Designing a minibinder for a Methylococcales plasmid stabilization system protein

Target sequence: MYRVIYRKTAAKALLKMPHRAAEQFKEAFEQMAINDEDGLDIKKLEGREGFRLRIGGYRAIYLKLNDVLIIEVLKVGSRGDIYK

Starting binder: MSLGSKERKEYLKKLEKLKKEKRKPLMKQLDEVAEKVIKEKGLKSKEQFRRLKFFKDLFVDTYIDGPDSEKVVHMSKEDFRKLALEFIEEAISQ

Backbone model:
Amino acid sequence: MYRVIYRKTAAKALLKMPHRAAEQFKEAFEQMAINDEDGLDIKKLEGREGFRLRIGGYRAIYLKLNDVLIIEVLKVGSRGDIYK
Amino acid sequence: MSLGSKERKEYLKKLEKLKKEKRKPLMKQLDEVAEKVIKEKGLKSKEQFRRLKFFKDLFVDTYIDGPDSEKVVHMSKEDFRKLALEFIEEAISQ
């Protein structure tokens, strides 16, 4: 079972988005933490470490660190802002 | 400050011990700040409490158990409570 942790920039973005969307991200990461990715829109990033999870108009960039069983959420934002 | 390999390992071990010792007092301070906000803002609905719990848990996963915990364990009680208050108030002001 993975621990989910957030960088402060990702946490602050979750604070600013609609609460329903922020809750969906938290629920998705908790599902991912028990090795269940069913129904989650995930892609591996090209040219860098990590993955992208998409929920509606929002994306989260995260690392899945198998050696320490940590999911680290690096960044959350809208589709236009996530790549900045 | 750059440290040698043995000195870095000893520092990290001491840091983990400090984090474990500080976790319970920090959680108590966070809970106290949250309760103060509940009282001052008059939060009563199930939705308001659900939002507060959600963002309190997010604060924990960021600043107590997360990547920013190293900074937090060296904070004064006053600075920690100010950080917690600012985070919680922003969370419920939307």
């Amino acid at each position: 079972m993975y621990r989910v942790i957030y960088r402060k920039t990702a946490a602050k973005a979750l604070l600013k988005m609609p609460h329903r969307a922020a809750e969906q991200f938290k629920e998705a990461f908790e599902q991912m933490a028990i090795n269940d990715e069913d129904g989650l829109d995930i892609k591996k990033l090209e040219g860098r470490e990590g993955f992208r999870l998409r929920i509606g108009g929002y994306r989260a960039i995260y690392l899945k660190l198998n050696d320490v069983l940590i999911i680290e959420v690096l960044k959350v934002g809208s589709r236009g802002d996530i790549y900045k | 400050m750059s440290l040698g390999s043995k000195e870095r390992k000893e520092y990290l071990k001491k840091l983990e011990k400090l984090k474990k010792e500080k976790r319970k007092p920090l959680m108590k301070q966070l809970d106290e700040v949250a309760e103060k906000v509940i009282k001052e803002k008059g939060l009563k609905s199930k939705e308001q409490f659900r939002r507060l719990k959600f963002f309190k848990d997010l604060f924990v996963d960021t600043y107590i158990d997360g990547p920013d915990s190293e900074k937090v364990v060296h904070m004064s009680k006053e600075d920690f409570r100010k950080l917690a208050l600012e985070f919680i108030e922003e969370a419920i002001s939307q």

The target is a plasmid stabilization system protein from Methylococcales. The site combines a strand carrying Tyr6, a nonpolar helical patch of Ala11, Leu14 and Leu15, and a more polar helical stretch from His19 to Glu30. The 94-residue binder meets it mainly through helix 2, with further contacts from the following loop and helix 4. All structures and binding outcomes here are computational estimates, and none has been measured. Each variant changes the running best binder, initially the starting design, and is compared with it.

1. Q: What does tryptophan in place of Asp61, in helix 2, do? A: It is predicted to be very damaging. Asp61 rests against target Tyr6, and their backbones share a hydrogen bond. The variant has no reliable modelled placement, perhaps because the bulky rings cannot fit so near the strand.

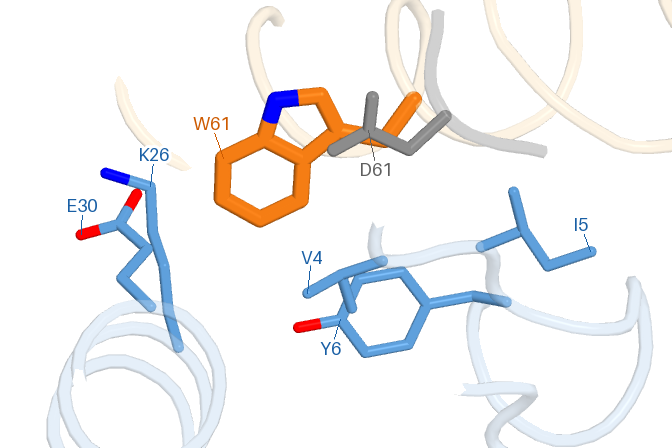
Tryptophan (orange) in place of Asp61 (gray), with target residues including Tyr6, Lys26 and Glu30 (blue). Only one of the repeated predictions is pictured each time, with dashes for its possible hydrogen bonds; the text goes by what most predictions agree on, which may be fewer bonds.

2. Q: How does threonine in place of Asp65, late in helix 2, fare? A: The variant is predicted to bind worse. Both residues make a backbone hydrogen bond with target Arg3, so the contacts do not explain the loss.

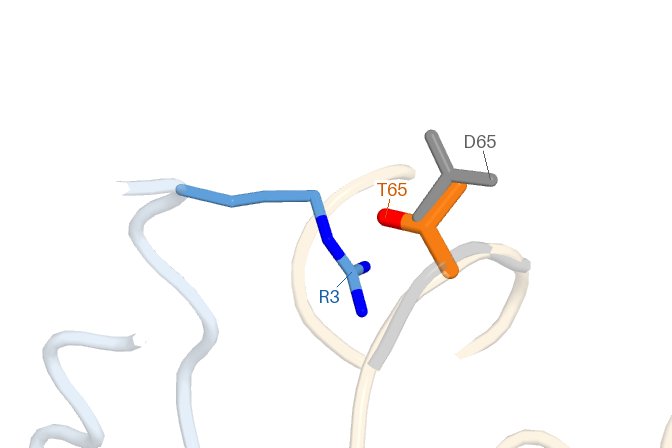
Threonine in place of Asp65, with target Arg3.

3. Q: What about tyrosine in place of Asp57, also in helix 2? A: This is expected to hurt greatly. Asp57 only grazes target Lys26, yet with tyrosine no convincing complex emerges. A lightly engaged position may still lack room for a ring.

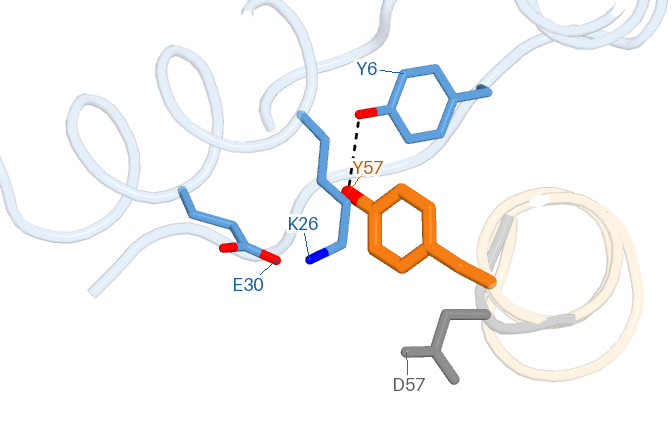
Tyrosine in place of Asp57, with target Tyr6, Lys26 and Glu30.

4. Q: What follows from serine in place of Asp65, together with methionine in place of the terminal Gln94? A: The pair is predicted to be damaging. Serine loses the backbone hydrogen bond with target Arg3 and merely brushes target Arg3 and Ile5. Methionine loses glutamine's hydrogen bond to the backbone of target Leu15 and finds no lasting partner. Either change, or both, could be responsible.

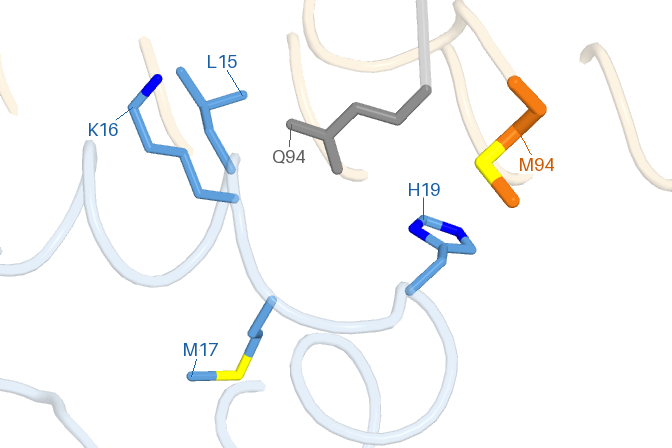
Methionine in place of Gln94, with target Leu15, Lys16, Met17 and His19.

5. Q: How does isoleucine in place of Thr62, in helix 2, compare? A: It is predicted to bind far worse. Thr62 nestles against target Lys8 and Ala11, whereas the variant cannot be placed with confidence. Isoleucine is larger and lacks the hydroxyl, and size may be the problem in a close fit.

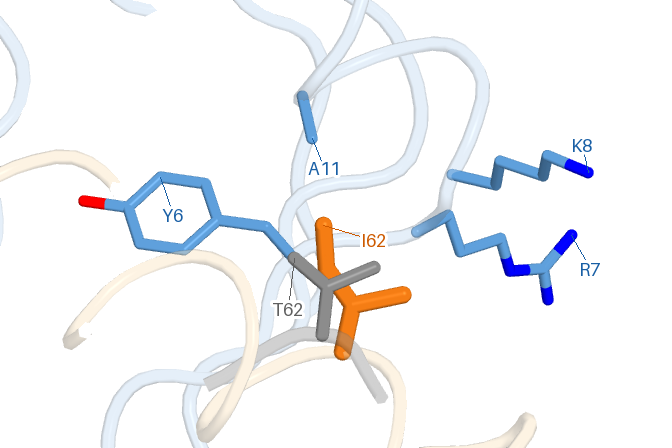
Isoleucine in place of Thr62, with target Tyr6, Arg7, Lys8 and Ala11.

6. Q: What does phenylalanine in place of Leu58, in helix 2, do? A: The change is expected to hurt badly. Leucine sits among target Tyr6, Ala11 and Leu14, and phenylalanine yields no dependable arrangement. Both are hydrophobic, which suggests that this pocket selects for size and shape too.

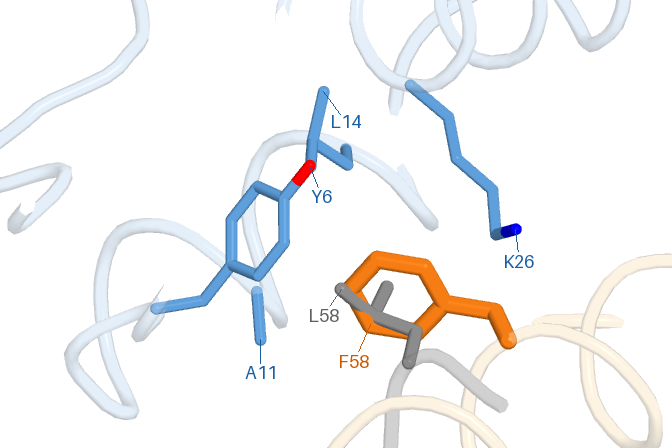
Phenylalanine in place of Leu58, with target Tyr6, Ala11, Leu14 and Lys26.

7. Q: What about phenylalanine in place of Gln94, at the binder's end? A: This variant is predicted to bind worse. Glutamine's amide hydrogen-bonds to the backbone of target Leu15. The nonpolar ring cannot replace that bond and makes no persistent contact, which probably accounts for the loss.

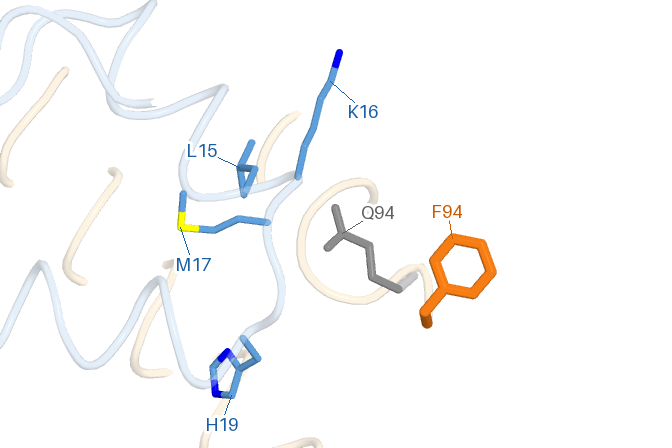
Phenylalanine in place of Gln94, with target Leu15, Lys16, Met17 and His19.

8. Q: How does leucine in place of Phe54, in helix 2, fare? A: It is predicted to be highly damaging. The ring lies across target Ala22, Glu23 and Lys26, and with leucine the binder's placement becomes uncertain. Even charged side chains have nonpolar stems, which a broad ring may cover better than leucine can.

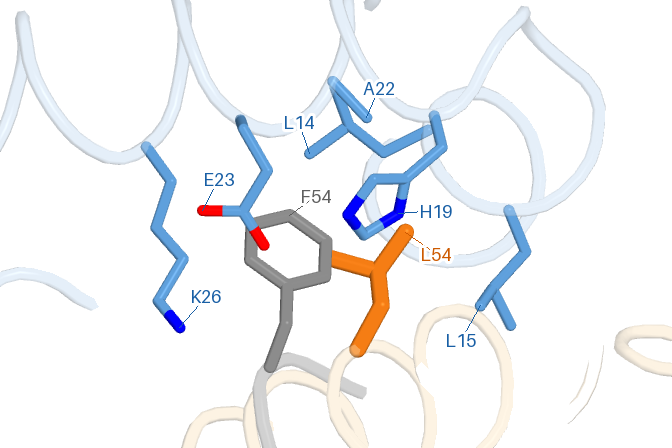
Leucine in place of Phe54, with target residues including Ala22, Glu23 and Lys26.

9. Q: What happens with glycine in place of Asp61? A: It is expected to hurt. The backbone hydrogen bond with target Tyr6 survives, but the packing against that residue disappears. Binder Asp65 loses its bond with target Arg3, and binder Phe87 leaves target Ala11, although binder Asp57 and Leu58 gain contact with target Lys26 and Leu15, respectively. Lost packing and glycine's tendency to loosen helices are both plausible causes.

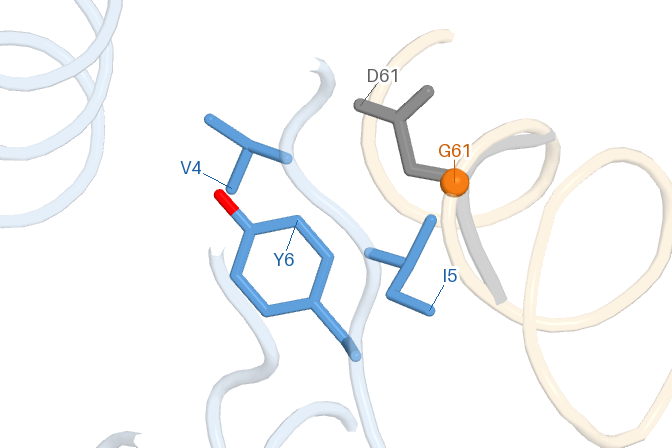
Glycine in place of Asp61, with target Val4, Ile5 and Tyr6.

10. Q: What does aspartate in place of Thr62 do? A: The variant is predicted to bind much worse. Threonine's fit against target Lys8 and Ala11 gives way to a complex too uncertain to interpret. Partly burying a charge may cost more than the nearby lysine can repay.

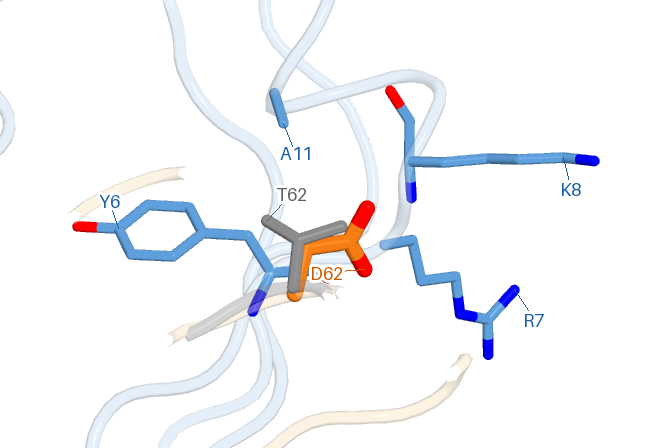
Aspartate in place of Thr62, laid onto the earlier design's pose, with target Tyr6, Arg7, Lys8 and Ala11.

11. Q: What follows from lysine in place of Asp61, together with alanine in place of Thr62? A: The pair is predicted to be advantageous, and this variant becomes the running best. Lys61 keeps the backbone bond and packing with target Tyr6, despite lying near the likewise positive target Lys26. Ala62 touches target Tyr6, whereas threonine meets target Lys8 and Ala11. Binder Asp57 settles against target Lys26, close to the negative target Glu30, and binder Asp65 loses its bond with target Arg3. This variant alone cannot assign the gain to either change.

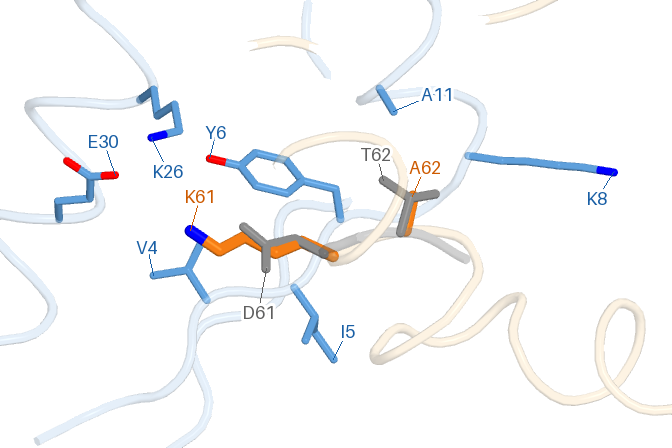
Lysine in place of Asp61 and alanine in place of Thr62, with target residues including Tyr6, Lys8, Ala11, Lys26 and Glu30.

12. Q: How does phenylalanine in place of the new Ala62 fare? A: It is predicted to be severely damaging. Alanine's methyl group tucks against target Tyr6, while the ring leaves no trustworthy binding geometry. As with isoleucine here, crowding seems likely.

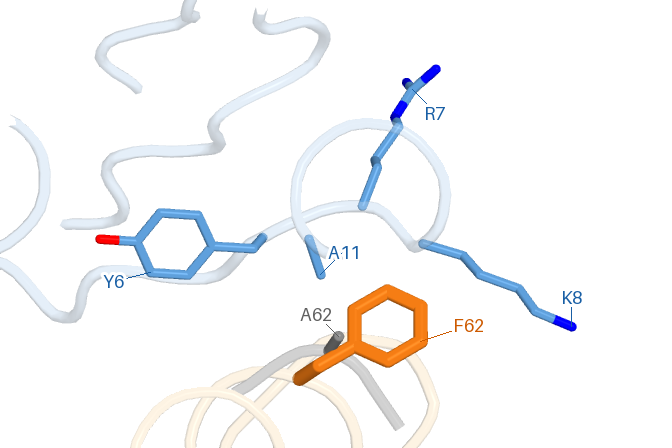
Phenylalanine in place of Ala62, with target Tyr6, Arg7, Lys8 and Ala11.

13. Q: What about glutamate in place of Arg50, in helix 2? A: It is predicted to be tolerated, with no clear gain, so Arg50 stays. Arginine forms a salt bridge with target Glu23, and glutamate has no stable partner. The bridge apparently contributes little, perhaps because water competes for both charges.

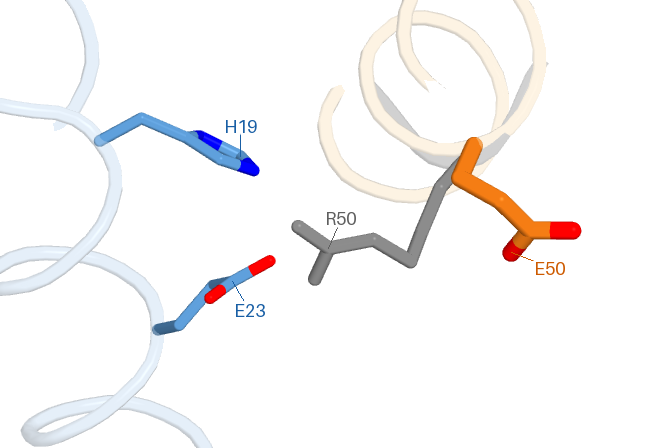
Glutamate in place of Arg50, with target His19 and Glu23.

14. Q: What does isoleucine in place of Leu58 do? A: The change is expected to help and joins the running best. Isoleucine retains the contacts with target Tyr6, Ala11 and Leu14 and also reaches target Lys26. Branching nearer the backbone may match the pocket better without adding phenylalanine's bulk.

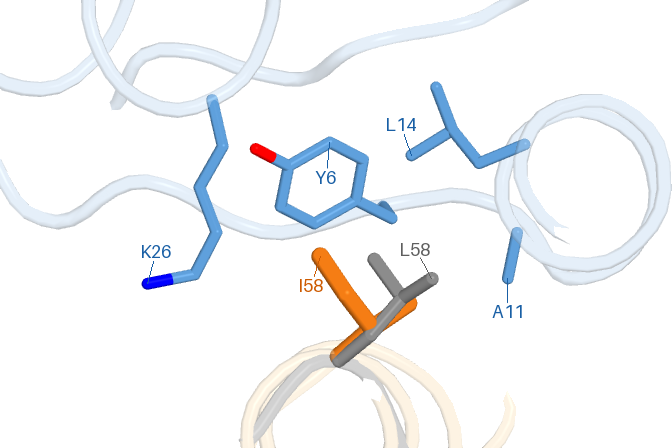
Isoleucine in place of Leu58, with target Tyr6, Ala11, Leu14 and Lys26.

15. Q: How does glutamate in place of Asp68, in the loop after helix 2, compare? A: This variant is predicted to bind better and becomes the running best. By this stage Asp68 both leans on target Lys8 and hydrogen-bonds to its backbone, while glutamate keeps only the packing. The longer acid might sit more comfortably beside the lysine, but the contacts do not explain the gain.

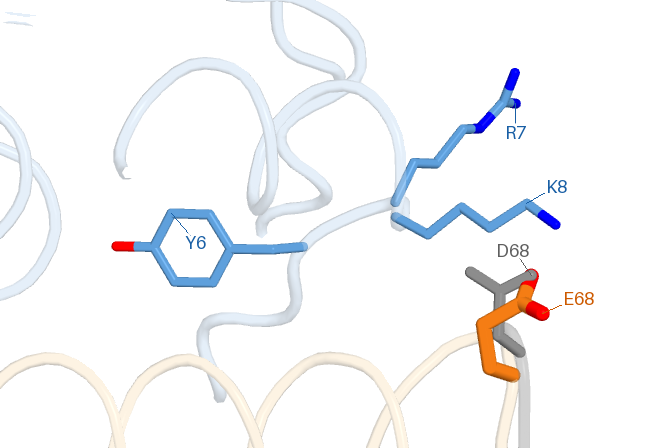
Glutamate in place of Asp68, with target Tyr6, Arg7 and Lys8.

16. Q: What happens with threonine in place of Ala62, restoring the starting residue? A: Predicted binding is about the same, and Ala62 stays. Threonine trades packing against target Tyr6 for a hydrogen bond to its backbone and contact with target Lys8 and Ala11. This hints that Lys61 supplies the gain in variant 11, though the binder now differs elsewhere too.

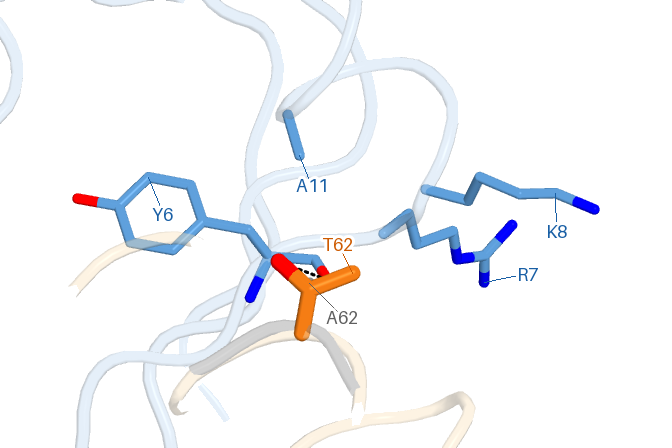
Threonine in place of Ala62, with target Tyr6, Arg7, Lys8 and Ala11.

17. Q: What about glycine in place of Ala91, in helix 4? A: It is predicted to be tolerated without benefit, so Ala91 stays. Both residues only skim target Leu15, suggesting that the methyl group adds little to the interface.

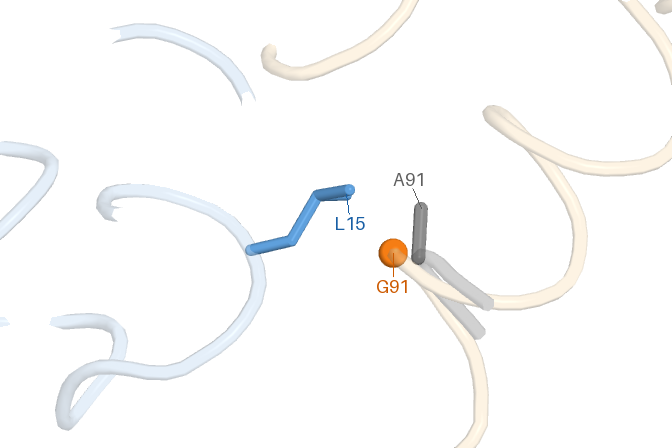
Glycine in place of Ala91, with target Leu15.

The overall best is variant 15, which carries Ile58, Lys61, Ala62 and Glu68. It is predicted to bind far better than the start, through a confidently modelled interface.

Final binder: MSLGSKERKEYLKKLEKLKKEKRKPLMKQLDEVAEKVIKEKGLKSKEQFRRLKFFKDIFVKAYIDGPESEKVVHMSKEDFRKLALEFIEEAISQ

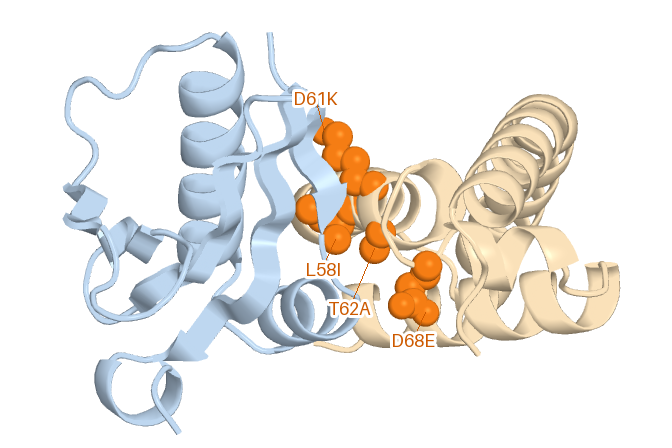
The whole final complex, with the target pale blue, the binder pale orange and side chains that differ from the start as orange spheres.

Against this target, the predictions favor a closely fitted helix 2. They prefer an aromatic ring at binder position 54, across target His19, Ala22, Glu23 and Lys26, and a branched aliphatic residue at 58, ideally isoleucine, against target Tyr6, Ala11 and Leu14. Position 62 suits a small, uncharged residue such as alanine or threonine. Lysine appears to suit 61, where it pairs backbones with target Tyr6, packs against it and, in the final model, forms a salt bridge with target Glu30. Binder Phe55 and Phe87 cover target Leu15, although no variant tests them.

Around that core, the predictions favor glutamate at 68 beside target Lys8, aspartate at 57 for its modelled salt bridge with target Lys26, and retaining binder Asp65 and Gln94. Positions 50 and 91 accept the changes tried. The predictions weigh most heavily against aromatic rings at 57, 58, 61 or 62, isoleucine or aspartate at 62, and leucine at 54, and less heavily against glycine at 61.